Side-chain changes in a minibinder against a DinB-like protein

The starting design was a 66-residue minibinder, modelled with its second helix lying across two helices and the connecting loop of a DinB-like domain-containing protein from Bacteroidota. All structures and binding outcomes described here were computed, not measured.

Target sequence: MKTQLEIIRKGRQSLIGIVSELTDEQLNKIPEGYNNNIIWNLGHLIASQQGLCYVRSGKPIVVDEGYLKLFKPETKPVGTISSAAIETIKQLLLPTIDRMESDYEQGHFSDFKTFLNRYGVELRNIEDCINFMVFHEGLHYGYVLALKRAVVNESNSK

Starting binder: GEDYANMTPKELAKALVAKVKEELGGNLTEAEQFNLASFFALYFKGEVIKDDPLYKKIEKLVKKLL

The two are predicted to dock like this:
Amino acid sequence: MKTQLEIIRKGRQSLIGIVSELTDEQLNKIPEGYNNNIIWNLGHLIASQQGLCYVRSGKPIVVDEGYLKLFKPETKPVGTISSAAIETIKQLLLPTIDRMESDYEQGHFSDFKTFLNRYGVELRNIEDCINFMVFHEGLHYGYVLALKRAVVNESNSK
Amino acid sequence: GEDYANMTPKELAKALVAKVKEELGGNLTEAEQFNLASFFALYFKGEVIKDDPLYKKIEKLVKKLL
């Protein structure tokens, strides 16, 4: 799984760089025609990882308990995320992958419960889950690029 | 009452979020709660948060409790 985890880590490193170029207002902006914002997508990557890896294995999540509620699947932004909260999300992106790698190597996810996701993909074990995460991380990476283009274009049109 | 000096940073952040809820009448949204928890987590790590009027109000409250 080292290759899959390195791909995920590199994608998250790139996302941190991208959002560091943007203001908190831009990160919170929902452009016309979109249903969420850049910062929601970053939070969603963390929430999805915690749900897919830890909750599906019957293990406690390793981030704040309230975190999943804001960013889990089928949520959308319901308020402005503060500068402090944005920084917290950014600081969580890489350590949560490093922690998951360590937990994986120690057999932490051996009780993973088979799960049919909303994409119709059956995830039978943690390895299937990590392989799916590569796809899911890429999906949201592309969505962030599209959101960034829309947010920057709206700023220039004013 | 509360023994704030012996709390871990996580325990202290939870206690201070609860105290802020009490001072504000108890009806914070989940986004507001996450914003406050994130604020306290960075504050106790010594991370610099730029001049924010809300942060200064919360810092004054924290100093009264400690």
């Amino acid at each position: 799984m080292k290759t899959q985890l390195e791909i995920i880590r590199k994608g998250r490193q790139s996302l941190i760089g991208i959002v560091s170029e943007l203001t908190d207002e831009q990160l919170n902006k929902i452009p016309e025609g979109y249903n969420n914002n850049i910062i929601w997508n970053l939070g969603h990557l963390i929430a999805s990882q915690q749900g897919l890896c830890y909750v599906r294995s019957g293990k406690p999540i390793v981030v704040d308990e309230g975190y999943l509620k804001l960013f889990k699947p089928e949520t959308k932004p319901v308020g402005t995320i503060s500068s402090a909260a944005i920084e917290t999300i950014k600081q969580l992106l890489l350590p949560t992958i490093d922690r998951m790698e360590s937990d994986y190597e120690q057999g932490h996810f051996s009780d993973f419960k088979t799960f049919l996701n909303r994409y119709g993909v059956e995830l039978r074990n943690i390895e299937d889950c990590i392989n799916f995460m590569v796809f899911h991380e890429g999906l949201h990476y592309g969505y962030v690029l599209a959101l960034k283009r829309a947010v920057v274009n709206e700023s220039n049109s004013k | 009452g509360e023994d704030y000096a012996n709390m871990t940073p996580k325990e202290l952040a939870k206690a201070l979020v609860a105290k802020v809820k009490e001072e504000l009448g108890g009806n914070l949204t989940e986004a507001e709660q996450f914003n406050l928890a994130s604020f306290f987590a960075l504050y106790f790590k010594g991370e610099v948060i730029k001049d924010d009027p809300l942060y200064k109000k919360i810092e004054k409250l924290v100093k009264k409790l400690l």

The binder's Phe34 sat among the target's Tyr67, Leu70, Phe71, Ala85 and Ile89, while its neighbour Asn35 hydrogen-bonded to the target loop. Binder residues Glu30, Ala31, Ser38, Phe39, Leu42 and Lys45 completed the contact face. Throughout, any residue mentioned with a number above 60 is the target's, and the rest are the binder's. Each step changed the best design so far, called the baseline, and was compared with it.

The first step was F34V + E47D. Phe34 occupied that hydrophobic cluster, and Glu47, in a binder loop, grazed the target's Gln91. The variant came out behind in the prediction and had no reliable pose. Valine may have been too small to replace the ring, though the two changes were not separated.

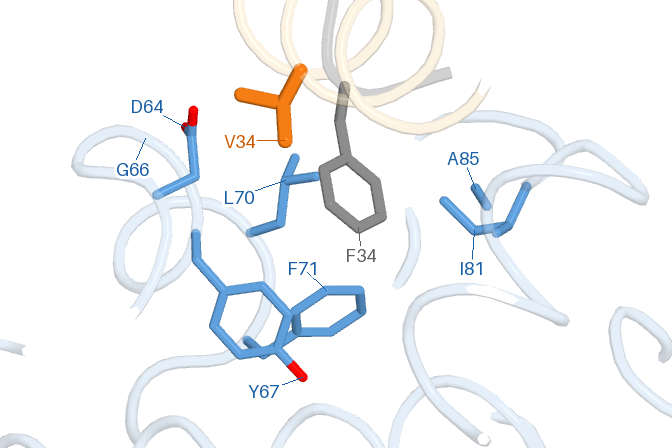
F34V, overlaid on the baseline pose near Tyr67, Leu70 and Phe71, with the old side chain gray, the new one orange and target residues blue. These views use one predicted model apiece and draw its polar contacts as dashes; the text goes by what most predictions agree on, which may be fewer bonds.

Next came N35Y + L42Y. Asn35 hydrogen-bonded to the target backbone at Thr80 and Ser82 and to the Ser82 side chain, while Leu42 rested against Ala84 and Glu87. Computed binding went down. The model could not place this binder confidently, perhaps because the two rings were hard to accommodate.

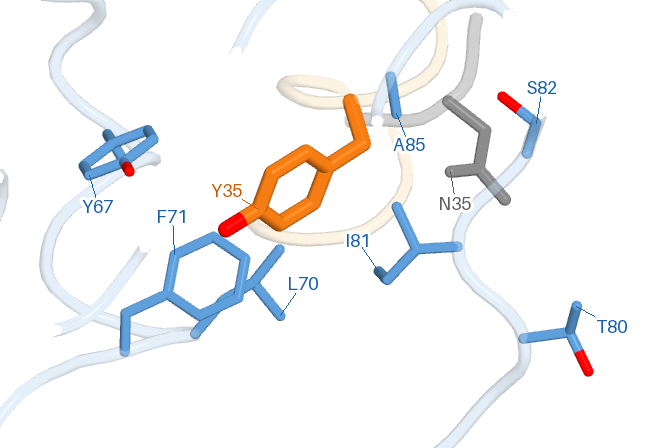
N35Y, overlaid on the baseline pose beside target Thr80, Ile81 and Ser82.

N35H + L42N replaced the same loop-binding amide and the same leucine against the target helix. This was a poorer predicted binder, again without a dependable pose. Histidine may not reproduce asparagine's hydrogen-bond geometry, and asparagine lacks leucine's hydrophobic surface.

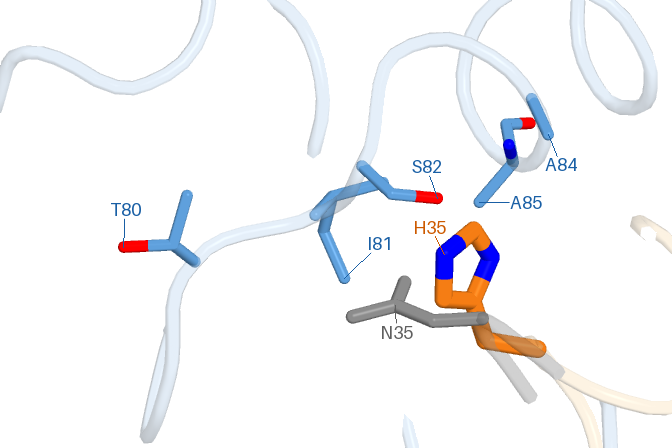
N35H, superimposed on the baseline pose near target Thr80, Ser82 and Ala85.

A31L changed a second-helix alanine that touched only the target's Gly79. Computed binding rose sharply, and this became the baseline. Leu31 reached Leu70, Val78 and Thr80 as well, suggesting that it filled space the methyl had left empty. The binder's Ser38 and Leu42 also picked up target Thr88, while Phe34 lost Ile89.

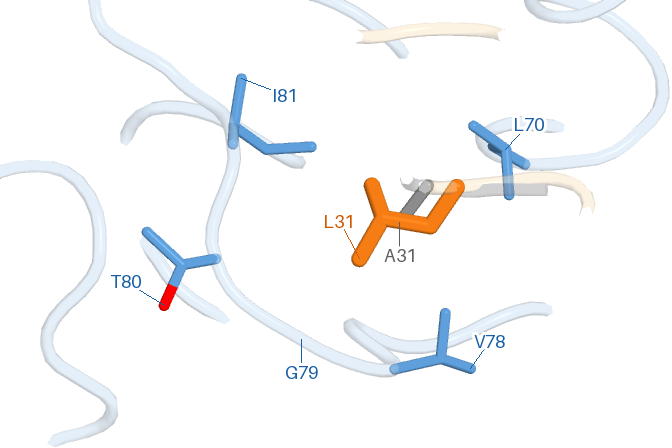
A31L beside target Leu70, Val78, Gly79 and Thr80.

S38M replaced a serine that lay against the target's Ala84, Ala85 and Thr88 and hydrogen-bonded to that threonine. The change was predicted to be tolerated, with no clear gain, and was not kept. Met38 touched Asp64, Ala85 and Thr88, so new packing may have offset the lost bond.

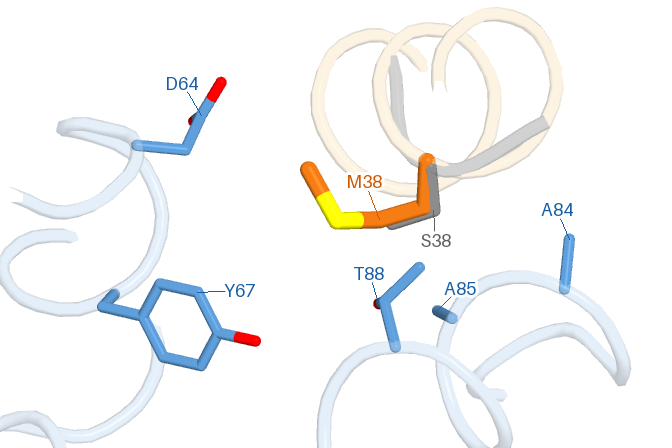
S38M among target Asp64, Ala85 and Thr88.

In L42Y + E47Q, the old leucine touched target Ala84, Glu87 and Thr88, and the glutamate now hydrogen-bonded to Gln91. By the model, the variant was much less likely to bind. With no trustworthy pose, crowding by the tyrosine was only a possible explanation.

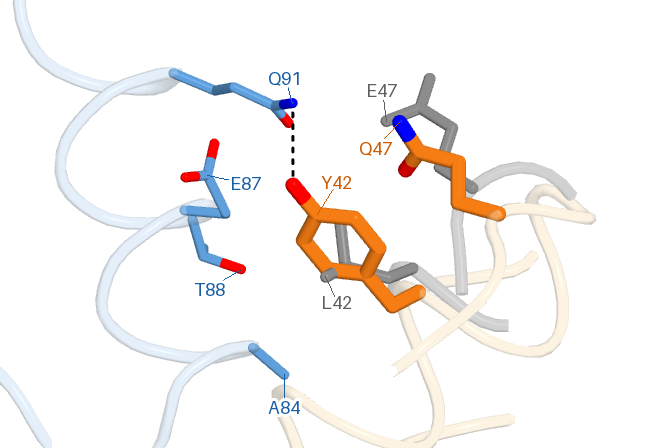
L42Y + E47Q with target Ala84, Glu87, Thr88 and Gln91.

N35Y then came alone, replacing the amide bonded to the target's Thr80 and Ser82. It was predicted to be severely damaging, and no convincing pose emerged. A short amide can both donate and accept hydrogen bonds close to a backbone, which a long phenol probably could not do here.

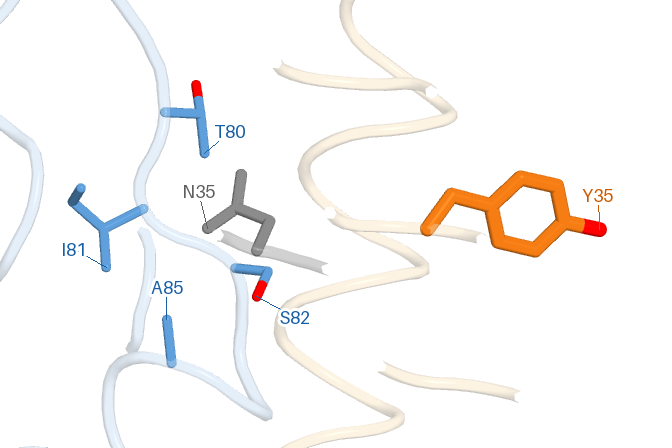
N35Y, laid onto the baseline pose by target Thr80, Ile81, Ser82 and Ala85.

L31S + S38I altered the leucine spanning target Leu70 and the loop, along with the serine bonded to Thr88. The pair fell far behind in the prediction, and its placement was uncertain. Lost hydrophobic contact at 31, a bulky branched residue at 38, or both could have been responsible.

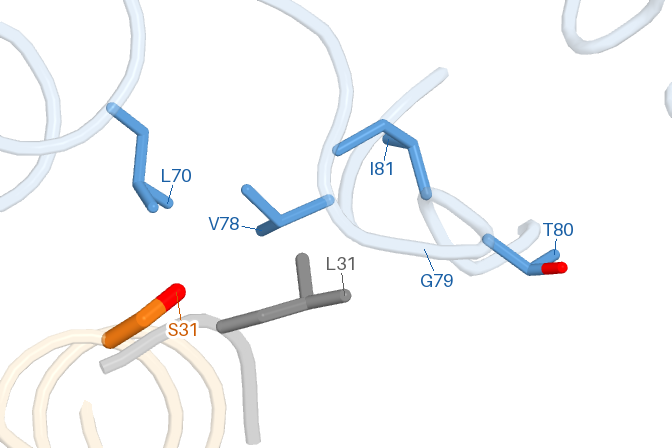
L31S, overlaid on the baseline pose near target Leu70, Val78 and Gly79.

L31V + I49P shortened that same leucine and replaced a binder loop isoleucine that had no consistent target contact. The result was a better predicted binder and became the baseline. Val31 kept Leu70, Val78 and Gly79, and Pro49 made no lasting contact. Lys10, on the binder's first helix, gained target Val62 and Val63, and Phe34 regained Ile89. Valine may have fitted more neatly, or proline may have stiffened the loop.

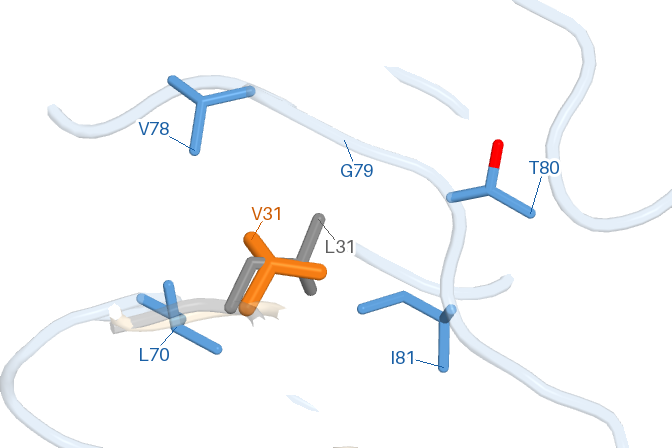
L31V against target Leu70, Val78 and Gly79.

K10Y + F34W changed the lysine bonded to the target's Val62 backbone and the phenylalanine in the hydrophobic cluster. Computed binding dropped steeply. Tyr10 hydrogen-bonded to Asp64 instead, and Trp34 gained Asp64 but lost Ile89. Val31 also lost Leu70, and Ser38 lost Thr88, as though the larger rings had shifted the binder.

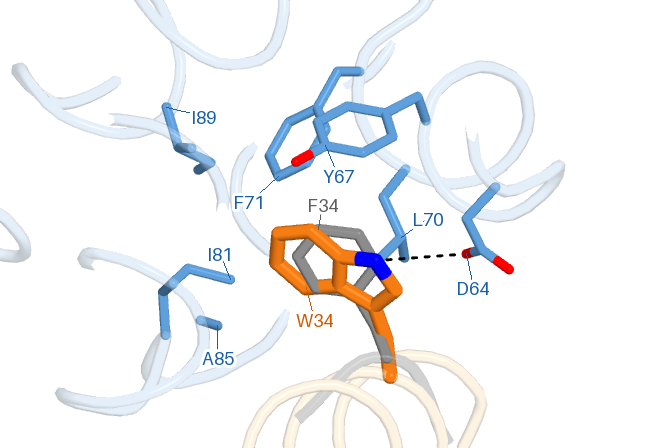
F34W among target Asp64, Tyr67, Leu70, Phe71 and Ile89.

F34Y + N35S added a hydroxyl to the ring in that cluster and shortened the residue bonded to the target loop. The model found this variant far less likely to bind and gave it no firm pose. Both the packing and the hydrogen bonds may have suffered.

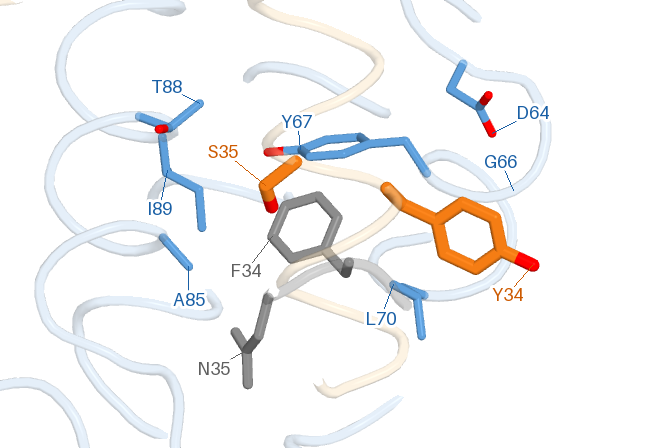
F34Y + N35S with target Tyr67, Leu70, Ala85 and Ile89.

F34Y by itself changed only the ring touching target Gly66, Tyr67, Leu70, Phe71, Ala85 and Ile89. It came out far behind in the prediction. No reliable contacts could be read, but the site plausibly lacked room or a polar partner for the hydroxyl.

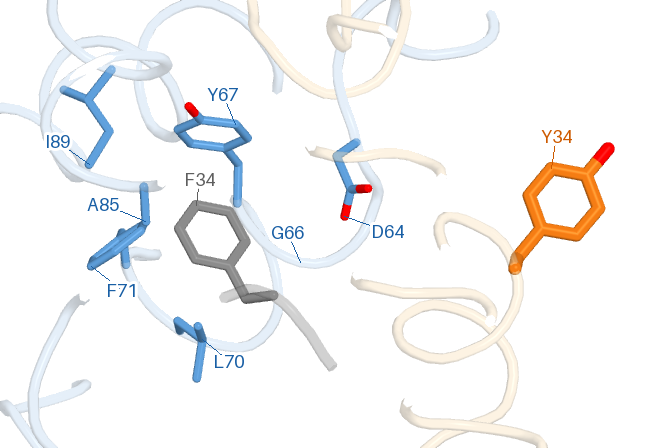
F34Y, superimposed on the baseline pose among target Tyr67, Leu70, Phe71 and Ile89.

E47K reversed the charge of the loop residue bonded to target Gln91. Computed binding was essentially unchanged, and the baseline stayed. Lys47 only brushed Gln91. Among other shifts, the binder's Lys14 formed a salt bridge with Asp64 while Lys10 lost its contacts. Glu47's bond therefore seemed dispensable, or its loss was compensated.

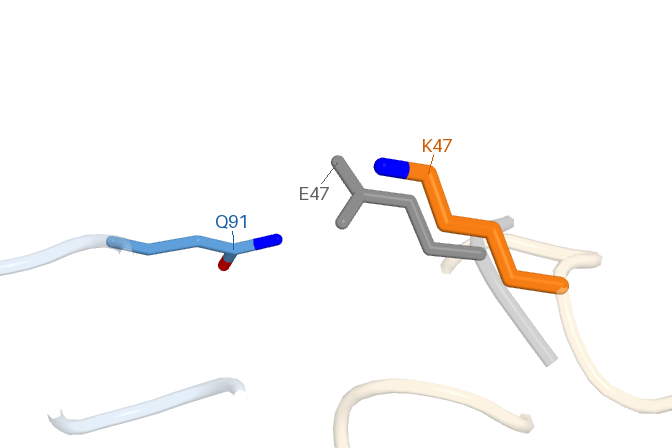
E47K beside target Gln91.

S38F + L42K replaced the serine facing target Ala84, Ala85 and Thr88 and the leucine a turn further along, by Glu87. The pair was predicted to be highly damaging. Phe38 reached Asp64 and Tyr67, and Lys42 formed a salt bridge with Glu87. These gains apparently did not repay the loss of leucine's packing and of the hydrogen bonds made by Lys10, Ser38 and Lys45.

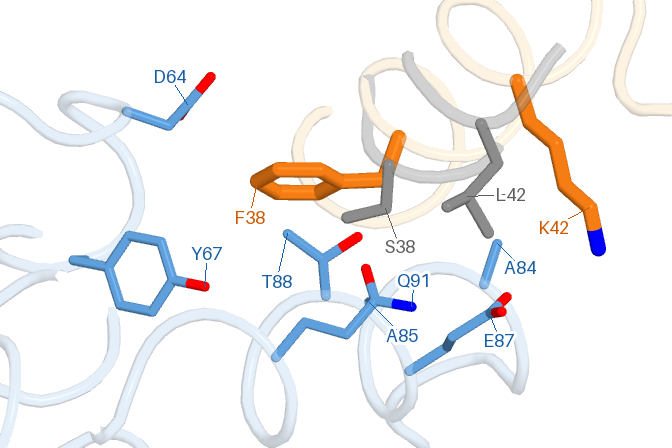
S38F + L42K with target Asp64, Tyr67, Glu87 and Thr88.

V31A + S38A trimmed the valine on target Leu70, Val78 and Gly79 and removed the hydroxyl bonded to Thr88. This made a poorer predicted binder. Ala38 kept the serine's packing without its bond, whereas Ala31 scarcely reached Leu70 and Gly79. Given the earlier result for A31L, position 31 was the likelier cause.

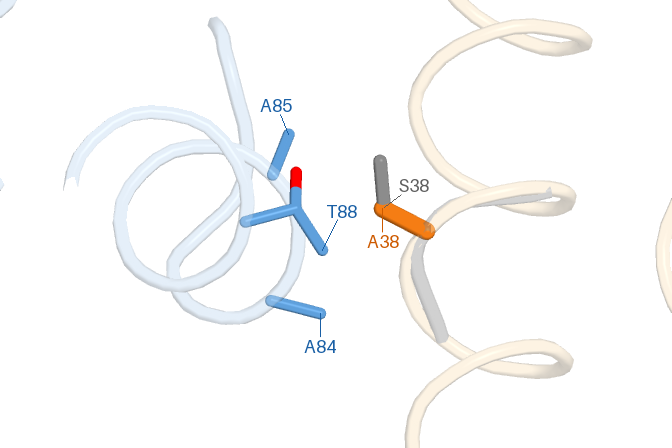
S38A facing target Ala84, Ala85 and Thr88.

V31R + A37L changed the same valine and a second-helix alanine that skimmed target Asp64. Computed binding fell a long way, leaving no well-defined pose. A charge on the hydrophobic patch, or extra bulk at 37, might explain it.

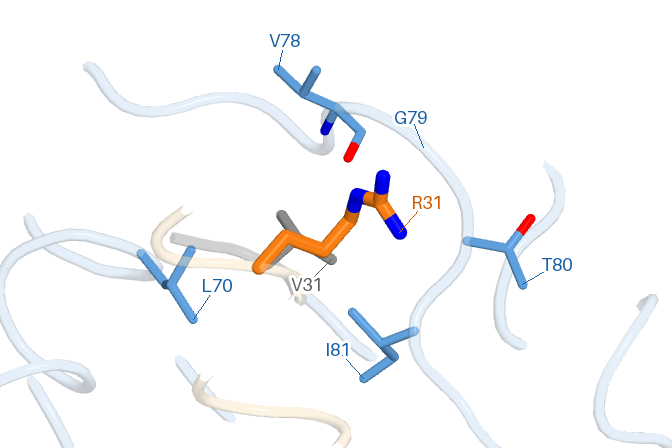
V31R, laid onto the baseline pose near target Leu70, Val78 and Gly79.

S38A + F39L removed the hydroxyl bonded to target Thr88 and replaced a phenylalanine resting on Ala84. The pair was predicted to be advantageous and was kept. Ala38 still touched Ala84, Ala85 and Thr88, and Leu39 still touched Ala84, so the contacts did not explain the gain. Both new residues favor helices, which may have helped, but neither was tested alone.

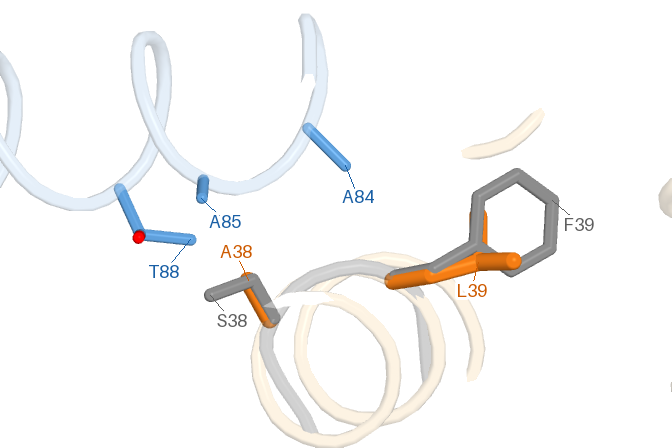
S38A + F39L against target Ala84, Ala85 and Thr88.

The best design overall carried A31V + S38A + F39L + I49P. It was a far better predicted binder than the start and had a confidently modelled interface.

Final binder: GEDYANMTPKELAKALVAKVKEELGGNLTEVEQFNLAALFALYFKGEVPKDDPLYKKIEKLVKKLL

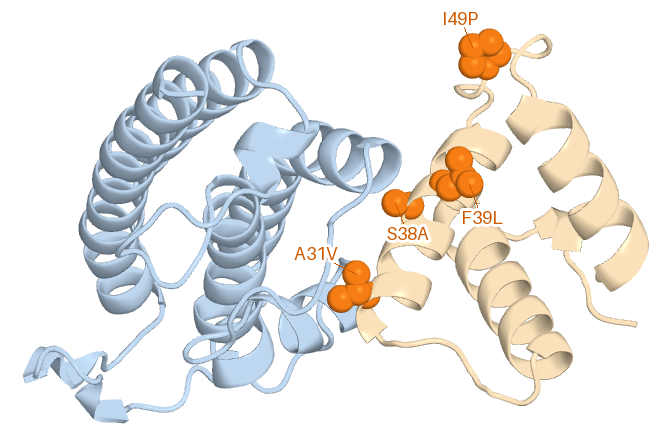
The final complex, with the target pale blue, the binder pale orange and side chains that differ from the start as orange spheres.

For this target, the predictions favored a helix presenting phenylalanine at 34 to the hydrophobic cluster, asparagine at 35 to the backbone of Thr80 and Ser82, and valine or leucine at 31 to Leu70 and Val78. Along the target helix from Ala84 to Thr88, they favored alanine at 38 paired with leucine at 39, and leucine retained at 42, although that position was never changed alone. Serine and methionine were also accommodated at 38, as was either charge at 47, and proline at 49 came forward together with Val31.

The clearest things to avoid, by the model, were tyrosine at 34 or 35 and a side chain as small as alanine at 31. Polar residues at 31, valine or tryptophan at 34, and isoleucine or phenylalanine at 38 also looked unfavorable, though only on the evidence of paired changes.